The target is a bacterial transglycosylase SLT domain-containing protein. Its binding site is a mostly helical surface with contributions from nearby loops, approached here by a 70-residue minibinder.

Target sequence: MPGSQFKDNGGSVKGHTYTNIYDRYFQVSALEFFYEILPWQWFKAQGIAESSLNPEAVSPVGAFGIMQLMPGTEMDMAKKLGTVPSPLPHTNIRFGIAYDRQCWNIWKKESGIERIRFMLGSYNAGPGHIIEAQKIAALANLPTDKWQSITMALPEVTGRHSKETIDYVARIERLYEQLTTREKTA

Starting binder: SDEAREREFRETVRDPRASSFERWVGLYMLIQLARERPGSPELLEVAREAYRRLRGDNPALARKVERLLR

Modelled complex:
Amino acid sequence: MPGSQFKDNGGSVKGHTYTNIYDRYFQVSALEFFYEILPWQWFKAQGIAESSLNPEAVSPVGAFGIMQLMPGTEMDMAKKLGTVPSPLPHTNIRFGIAYDRQCWNIWKKESGIERIRFMLGSYNAGPGHIIEAQKIAALANLPTDKWQSITMALPEVTGRHSKETIDYVARIERLYEQLTTREKTA
Amino acid sequence: SDEAREREFRETVRDPRASSFERWVGLYMLIQLARERPGSPELLEVAREAYRRLRGDNPALARKVERLLR
């Protein structure tokens, strides 16, 4: 990236802590899959939480890129979208947001911030695990449309990995607030 | 410069090596640039021409982008 004190290049002059060079990809893909249902900054916050917006990030278990896609998920999204897998940042972002939409579509009874939390938890833990946690919450007579109920049940489904998922959702909410509050005061 | 950015986005929307999605991103950026220069009917017409070429590729995205072109 060309560095300039008057360009955004990963550490903006005006108090932004994260690069804006991928913003157009988040914006177009949010438009493509969520229309205007969710502000695009939710997905940028997710990219920050997943990889610090590093297009070459690889996790110990093989998740790749800005949105940390597992190879199976990448192949599934390529097939659904009628295209091919690619390591390019715009493809990784597009496929991640497509997968978010797939997760979002599962949670038809949840609304508002709860639906966003269910979507993000499903992205991180796999939707099957969140579905199972919801069944456990129901058996415990907890409200099944509340993320708090899922956080109480999830340790029984994913064990110690449940903390990762809970922290992931909470961190993305904080990042979203940070990204959108800075825009308001700018 | 706005002229250099416009040239880049025009080239992207017409580039036969660019993917359909890359061309949609180029179109989105042309629309944003046209909004930054109100009263520029030439730039908006460039964006509309590019839209007409792309709309068949992704009908769902086309409908969303069409609202931005109004």

All structures here are computed, and every effect on binding comes from calculation rather than experiment. Each step makes one or more swaps in the incumbent, the best binder so far.

Step 1 is S19E+P41E+L68R. Binder S19 grazes target H90, L68 grazes target L31, and P41 has no steady contact. What is the expected affinity change?

Result: A large increase, and the variant becomes the incumbent. E19 hydrogen-bonds to target H90, R68 forms a salt bridge with target E36, and E41 stays clear. Binder F9 and L61 also gain packing on target R24 and V28, respectively. The new polar links plausibly help, though this step cannot apportion credit.

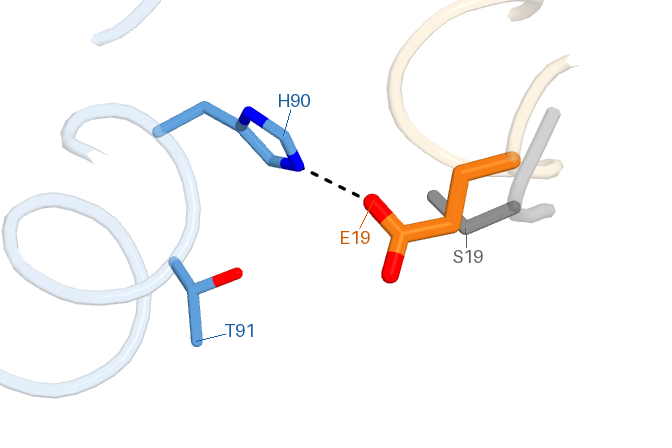
S19E beside target H90 and T91, with the old side chain gray, the new one orange and target residues blue. These views use one predicted model apiece and draw its polar contacts as dashes; some don't hold up in repeat predictions, and the text doesn't count them.

Step 2 is F21L, in helix 2, where the binder's ring packs against target V28, H90 and R94. Up, down or flat: how does predicted binding move?

Result: Down, sharply. L21 keeps target H90 and R94 but misses V28, as binder L61 now does too. New contacts elsewhere do not compensate. Leucine is probably too small to span this patch.

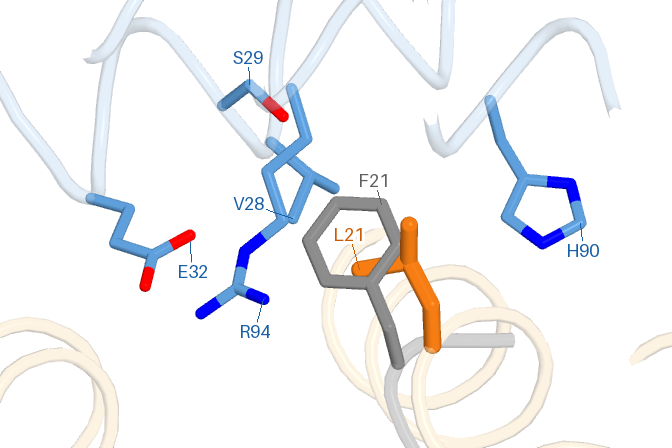
F21L among target V28, S29, E32, H90 and R94.

Step 3 is E19D+E22L+Y28M. Binder E19 and E22 meet target H90, while Y28 lies on target Q27, V28 and L31. What happens to modelled binding?

Result: It likely falls a long way. The binder docks differently, with D19 unengaged, L22 on target P85, and M28 on target G62 and P71. Altering several anchors together may release the original pose.

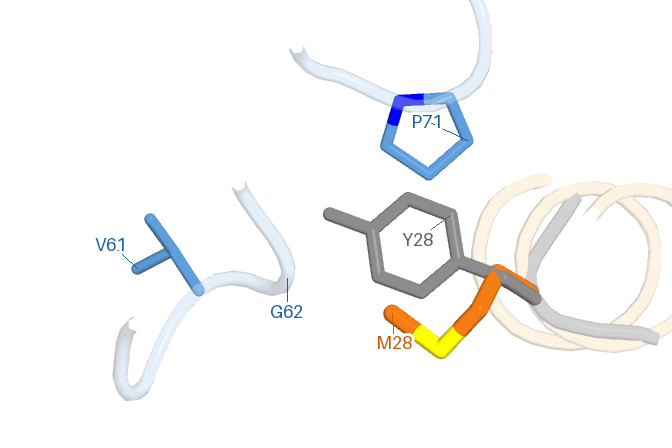
Y28M with target V61, G62 and P71, the two binders superimposed.

Step 4 is L61Y+R67E+R68A, all in helix 4. Binder L61 rests on target V28, L31 and E32, R68 pairs with target E36, and R67 has no steady partner. Can this be regarded as beneficial for predicted engagement?

Result: No, it is highly detrimental, and no reliable pose emerges. Tyrosine may crowd the leucine's space, while alanine cannot form the salt bridge.

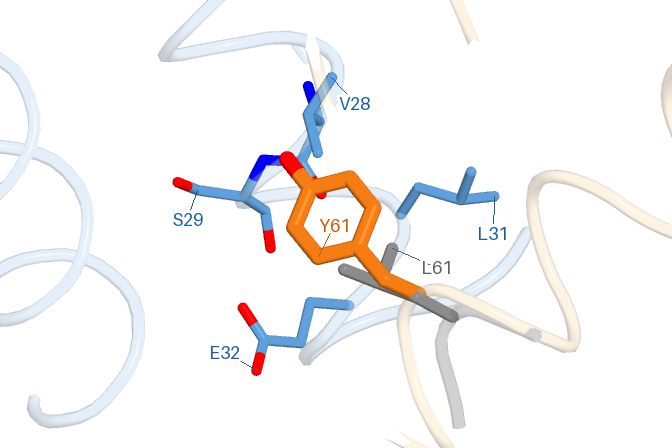
L61Y overlaid near target V28, S29, L31 and E32.

Step 5 is E19S+M29E+V46L+R68L. Binder E19 bonds to target H90, M29 packs on target R24, and R68 pairs with target E36, while V46 stays clear. Does this help or hurt predicted binding?

Result: It hurts badly, leaving the docking uncertain. Three contacting side chains change together, so none can be singled out.

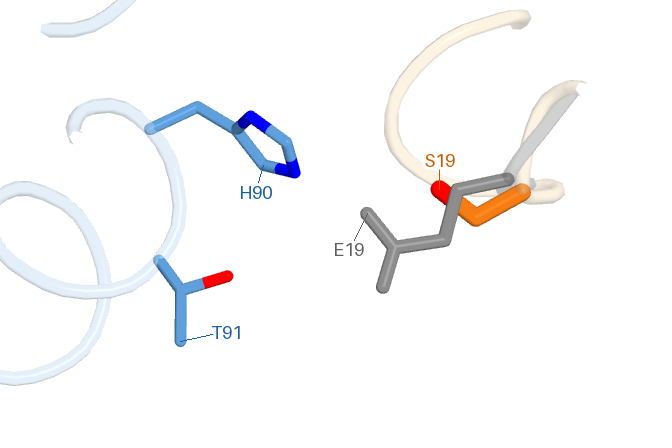
E19S overlaid near target H90 and T91.

Step 6 is E22T, at a helix 2 glutamate that leans on target H90. Does the variant represent an improvement in predicted binding?

Result: No, a large regression. T22 holds no steady contact. Threonine is short, uncharged and less comfortable in a helix, any of which could matter.

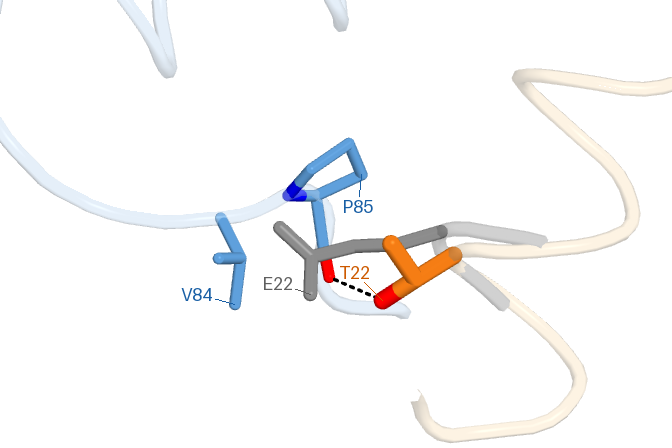
E22T with target V84 and P85, the two binders superimposed.

Step 7 is E19A, in the binder loop that hydrogen-bonds to target H90. What affinity change is expected?

Result: A large decrease. A19 has no steady partner, and binder L61 slips off target V28. This lone swap suggests that the glutamate's reach and hydrogen bond help seat the binder.

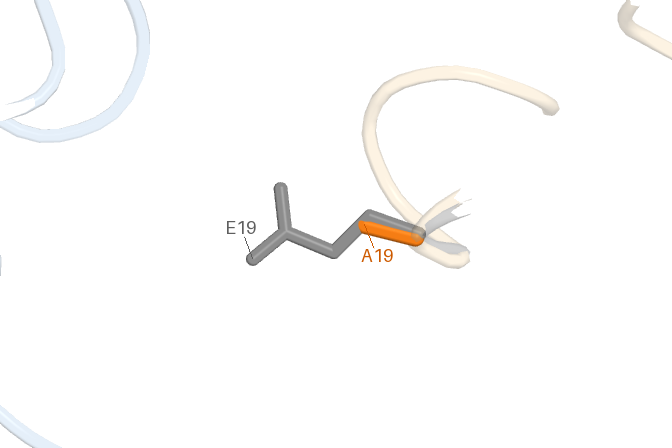
E19A, with the binders superimposed and no target residue near enough to draw.

Step 8 is E22N+Y28M+K64M. Binder E22 touches target H90, Y28 covers target Q27, V28 and L31, and K64 lies along target L31 and Y35. Does predicted binding go up, go down or stay flat?

Result: Down, steeply, with no trustworthy pose. Shortening residue 22 and removing a ring at 28 are both plausible causes, so methionine at 64 cannot be judged.

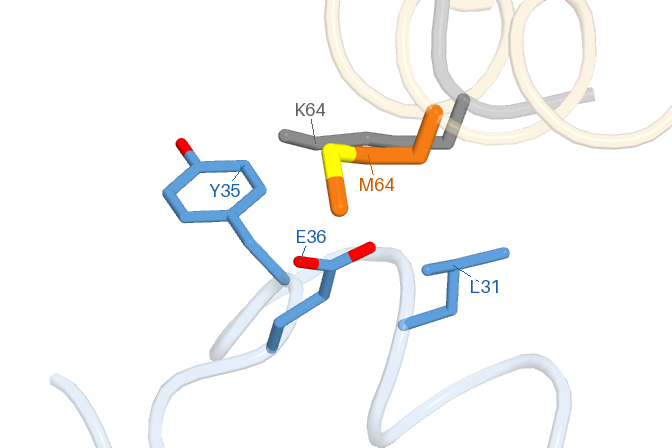
K64M beside target L31, Y35 and E36.

Step 9 is K64I alone, replacing the helix 4 lysine on target L31 and Y35. What happens to binding in the model?

Result: It likely goes up, and this variant takes over as incumbent. I64 keeps the same partners. An uncharged hydrocarbon side chain presumably suits their nonpolar surfaces better than lysine does.

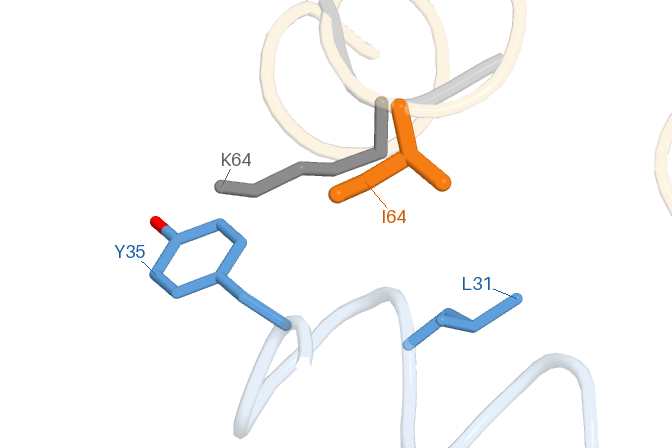
K64I beside target L31 and Y35, the two binders superimposed.

Step 10 is F21Y+E22Q+A60S. Binder F21 sits on target V28, H90 and R94, E22 on target H90, and A60 on target E32. Is this expected to benefit engagement?

Result: No, it is very detrimental, and the binder cannot be placed with confidence. Even these conservative swaps add hydroxyls at packed positions and remove a charge, though their separate costs are unknown.

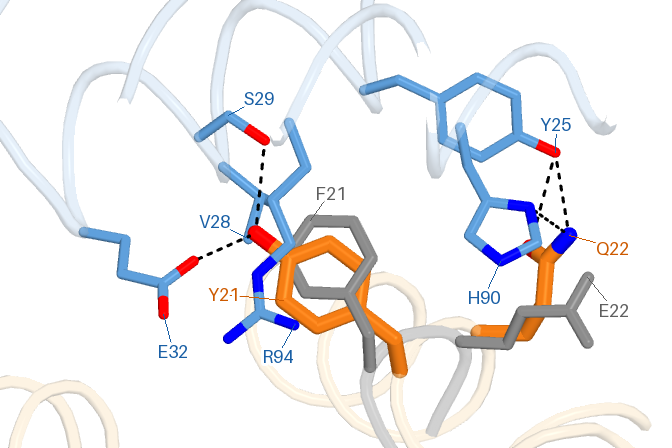
F21Y+E22Q with target Y25, V28, S29, E32, H90 and R94.

Step 11 is F9P+E22K+N58A. Binder F9 packs on target R24, E22 touches target H90, and N58 hydrogen-bonds to target E32. Does the combination help or hurt modelled binding?

Result: It hurts greatly, and no dependable pose remains. Proline may disrupt helix 1, lysine reverses a charge near basic target residues, and alanine cannot make the side-chain hydrogen bond.

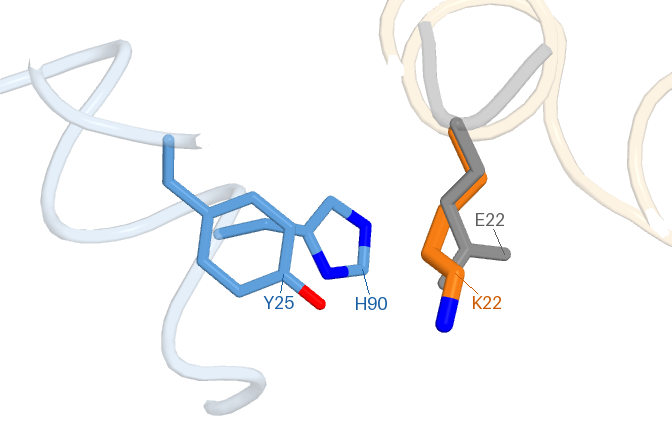
E22K near target Y25 and H90.

Step 12 is F21P+V25W+N58D+I64F. Binder F21 and V25 flank target V28, with V25 also meeting target R24 and Y25. Binder N58 bonds to target E32, and I64 covers target L31 and Y35. Is predicted binding improved?

Result: No, it regresses severely, with the docking unresolved. Possible causes include the lost ring at 21, crowding by larger side chains, and an aspartate facing target E32.

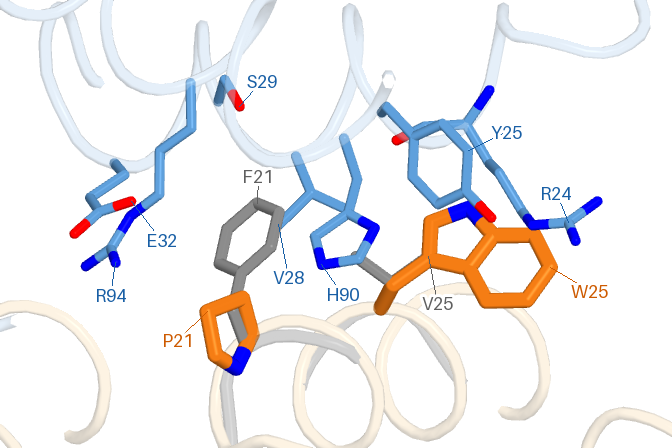
V25W+F21P overlaid near target R24, Y25, V28, H90 and R94.

Step 13 is A60V, at a helix 4 alanine touching target E32. What is the expected change in affinity?

Result: None to speak of, so the incumbent stays. V60 adds target Y35, but binder I64 loses that contact and L61 loses target L31. The gain and losses may cancel.

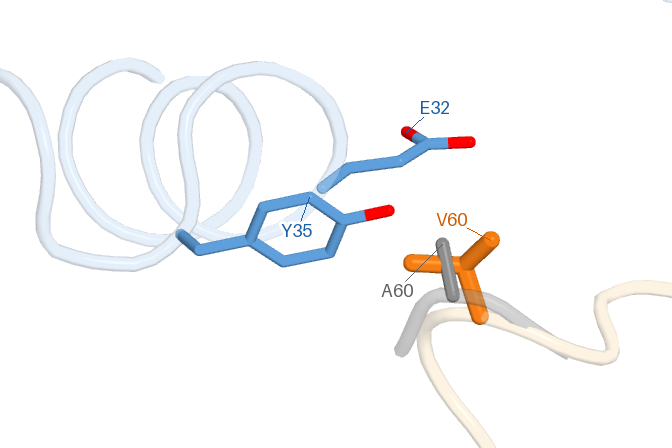
A60V beside target E32 and Y35.

Step 14 is F21Y+L61E+I64T. Binder F21 and L61 share target V28, while L61 and I64 share target L31. Up, down or flat for predicted binding?

Result: Far down, without a credible pose. All three swaps make nonpolar contacts more polar, and E61 could also repel target E32.

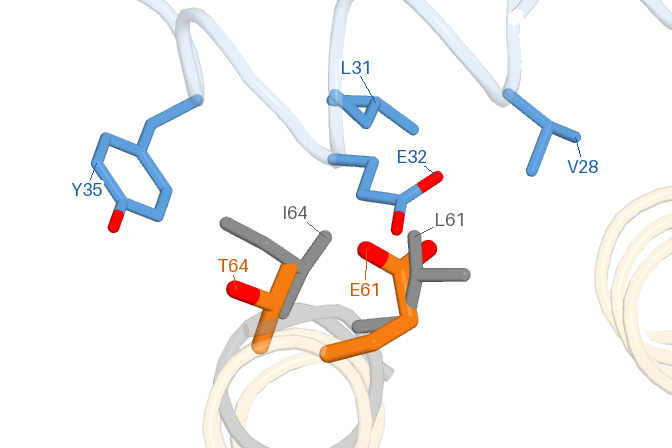
L61E+I64T overlaid near target V28, L31, E32 and Y35.

Step 15 is G26S+A60V+V65F. Binder A60 touches target E32, while G26 and V65 have no steady target contact. What happens to computed binding?

Result: It likely goes up, giving a new incumbent. V60 meets target E32 and Y35, while S26 and F65 stay clear. Binder Y28 gains packing on target Q27, and binder E8 loses a salt bridge to target R24. Because A60V alone is neutral, the other swaps probably contribute, perhaps by adjusting the binder's own packing.

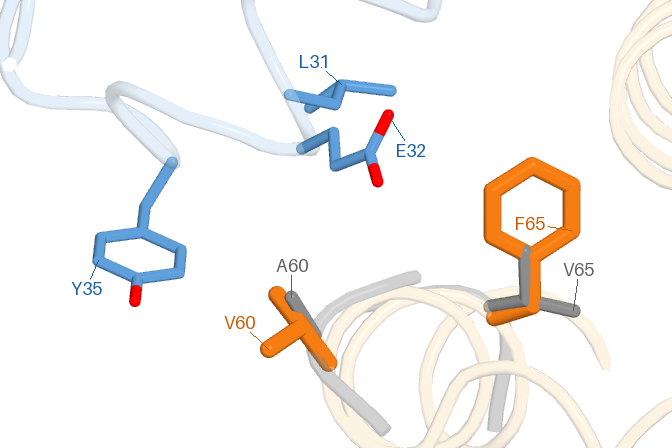
A60V+V65F near target L31, E32 and Y35.

Step 16 is D2E+F9Y+W24I+R68L. Binder F9 packs on target R24, R68 now only brushes target L31, and D2 and W24 have no steady contact. Can this be considered beneficial for predicted engagement?

Result: Yes, it is beneficial, and the swaps are kept. Y9 stays on target R24, while E2, I24 and L68 make no steady contact. Binder E22 leaves target H90 for a salt bridge with target R24. That pairing may help, but no single swap can claim the gain.

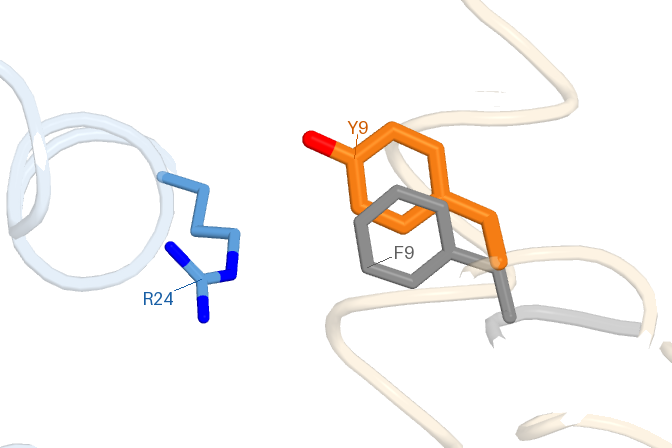
F9Y beside target R24.

The best design overall combines steps 1, 9, 15 and 16. It has a confidently modelled interface and is predicted to bind far better than the start.

Final binder: SEEAREREYRETVRDPRAESFERIVSLYMLIQLARERPGSEELLEVAREAYRRLRGDNPVLARIFERLLR

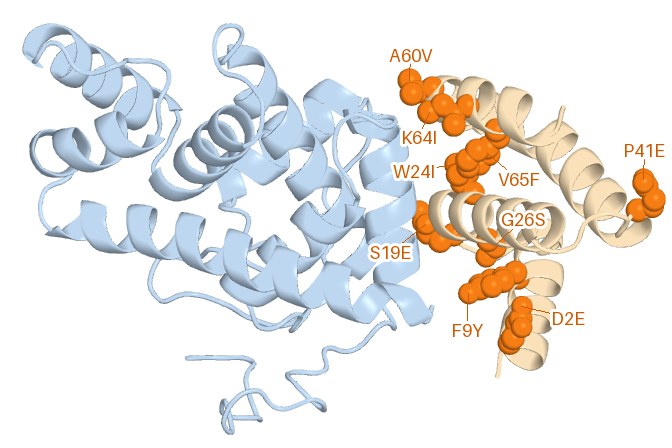
The final complex, with the target pale blue, the binder pale orange and side chains that differ from the start as orange spheres.

For this target, the predictions favor a nonpolar core with polar links around it. Single swaps support phenylalanine at binder position 21, spanning target V28, H90 and R94, and isoleucine at 64, on target L31 and Y35. They also support glutamates at 19 and 22, the first bonding to target H90 and the second ending up with target R24 and Y25.

With less direct evidence, the models favor keeping binder V25, Y28 and L61 around target V28, M29 and an aromatic residue at 9 against target R24, and N58 bonded to target E32. Position 60 accepts alanine or valine, and the salt bridge from 68 appears dispensable in the later design.

The predictions argue against shrinking binder residue 21 or shortening either of those glutamates. Combined swaps also counsel against helix prolines, extra acids facing target E32, and polar or much bulkier side chains in the nonpolar core.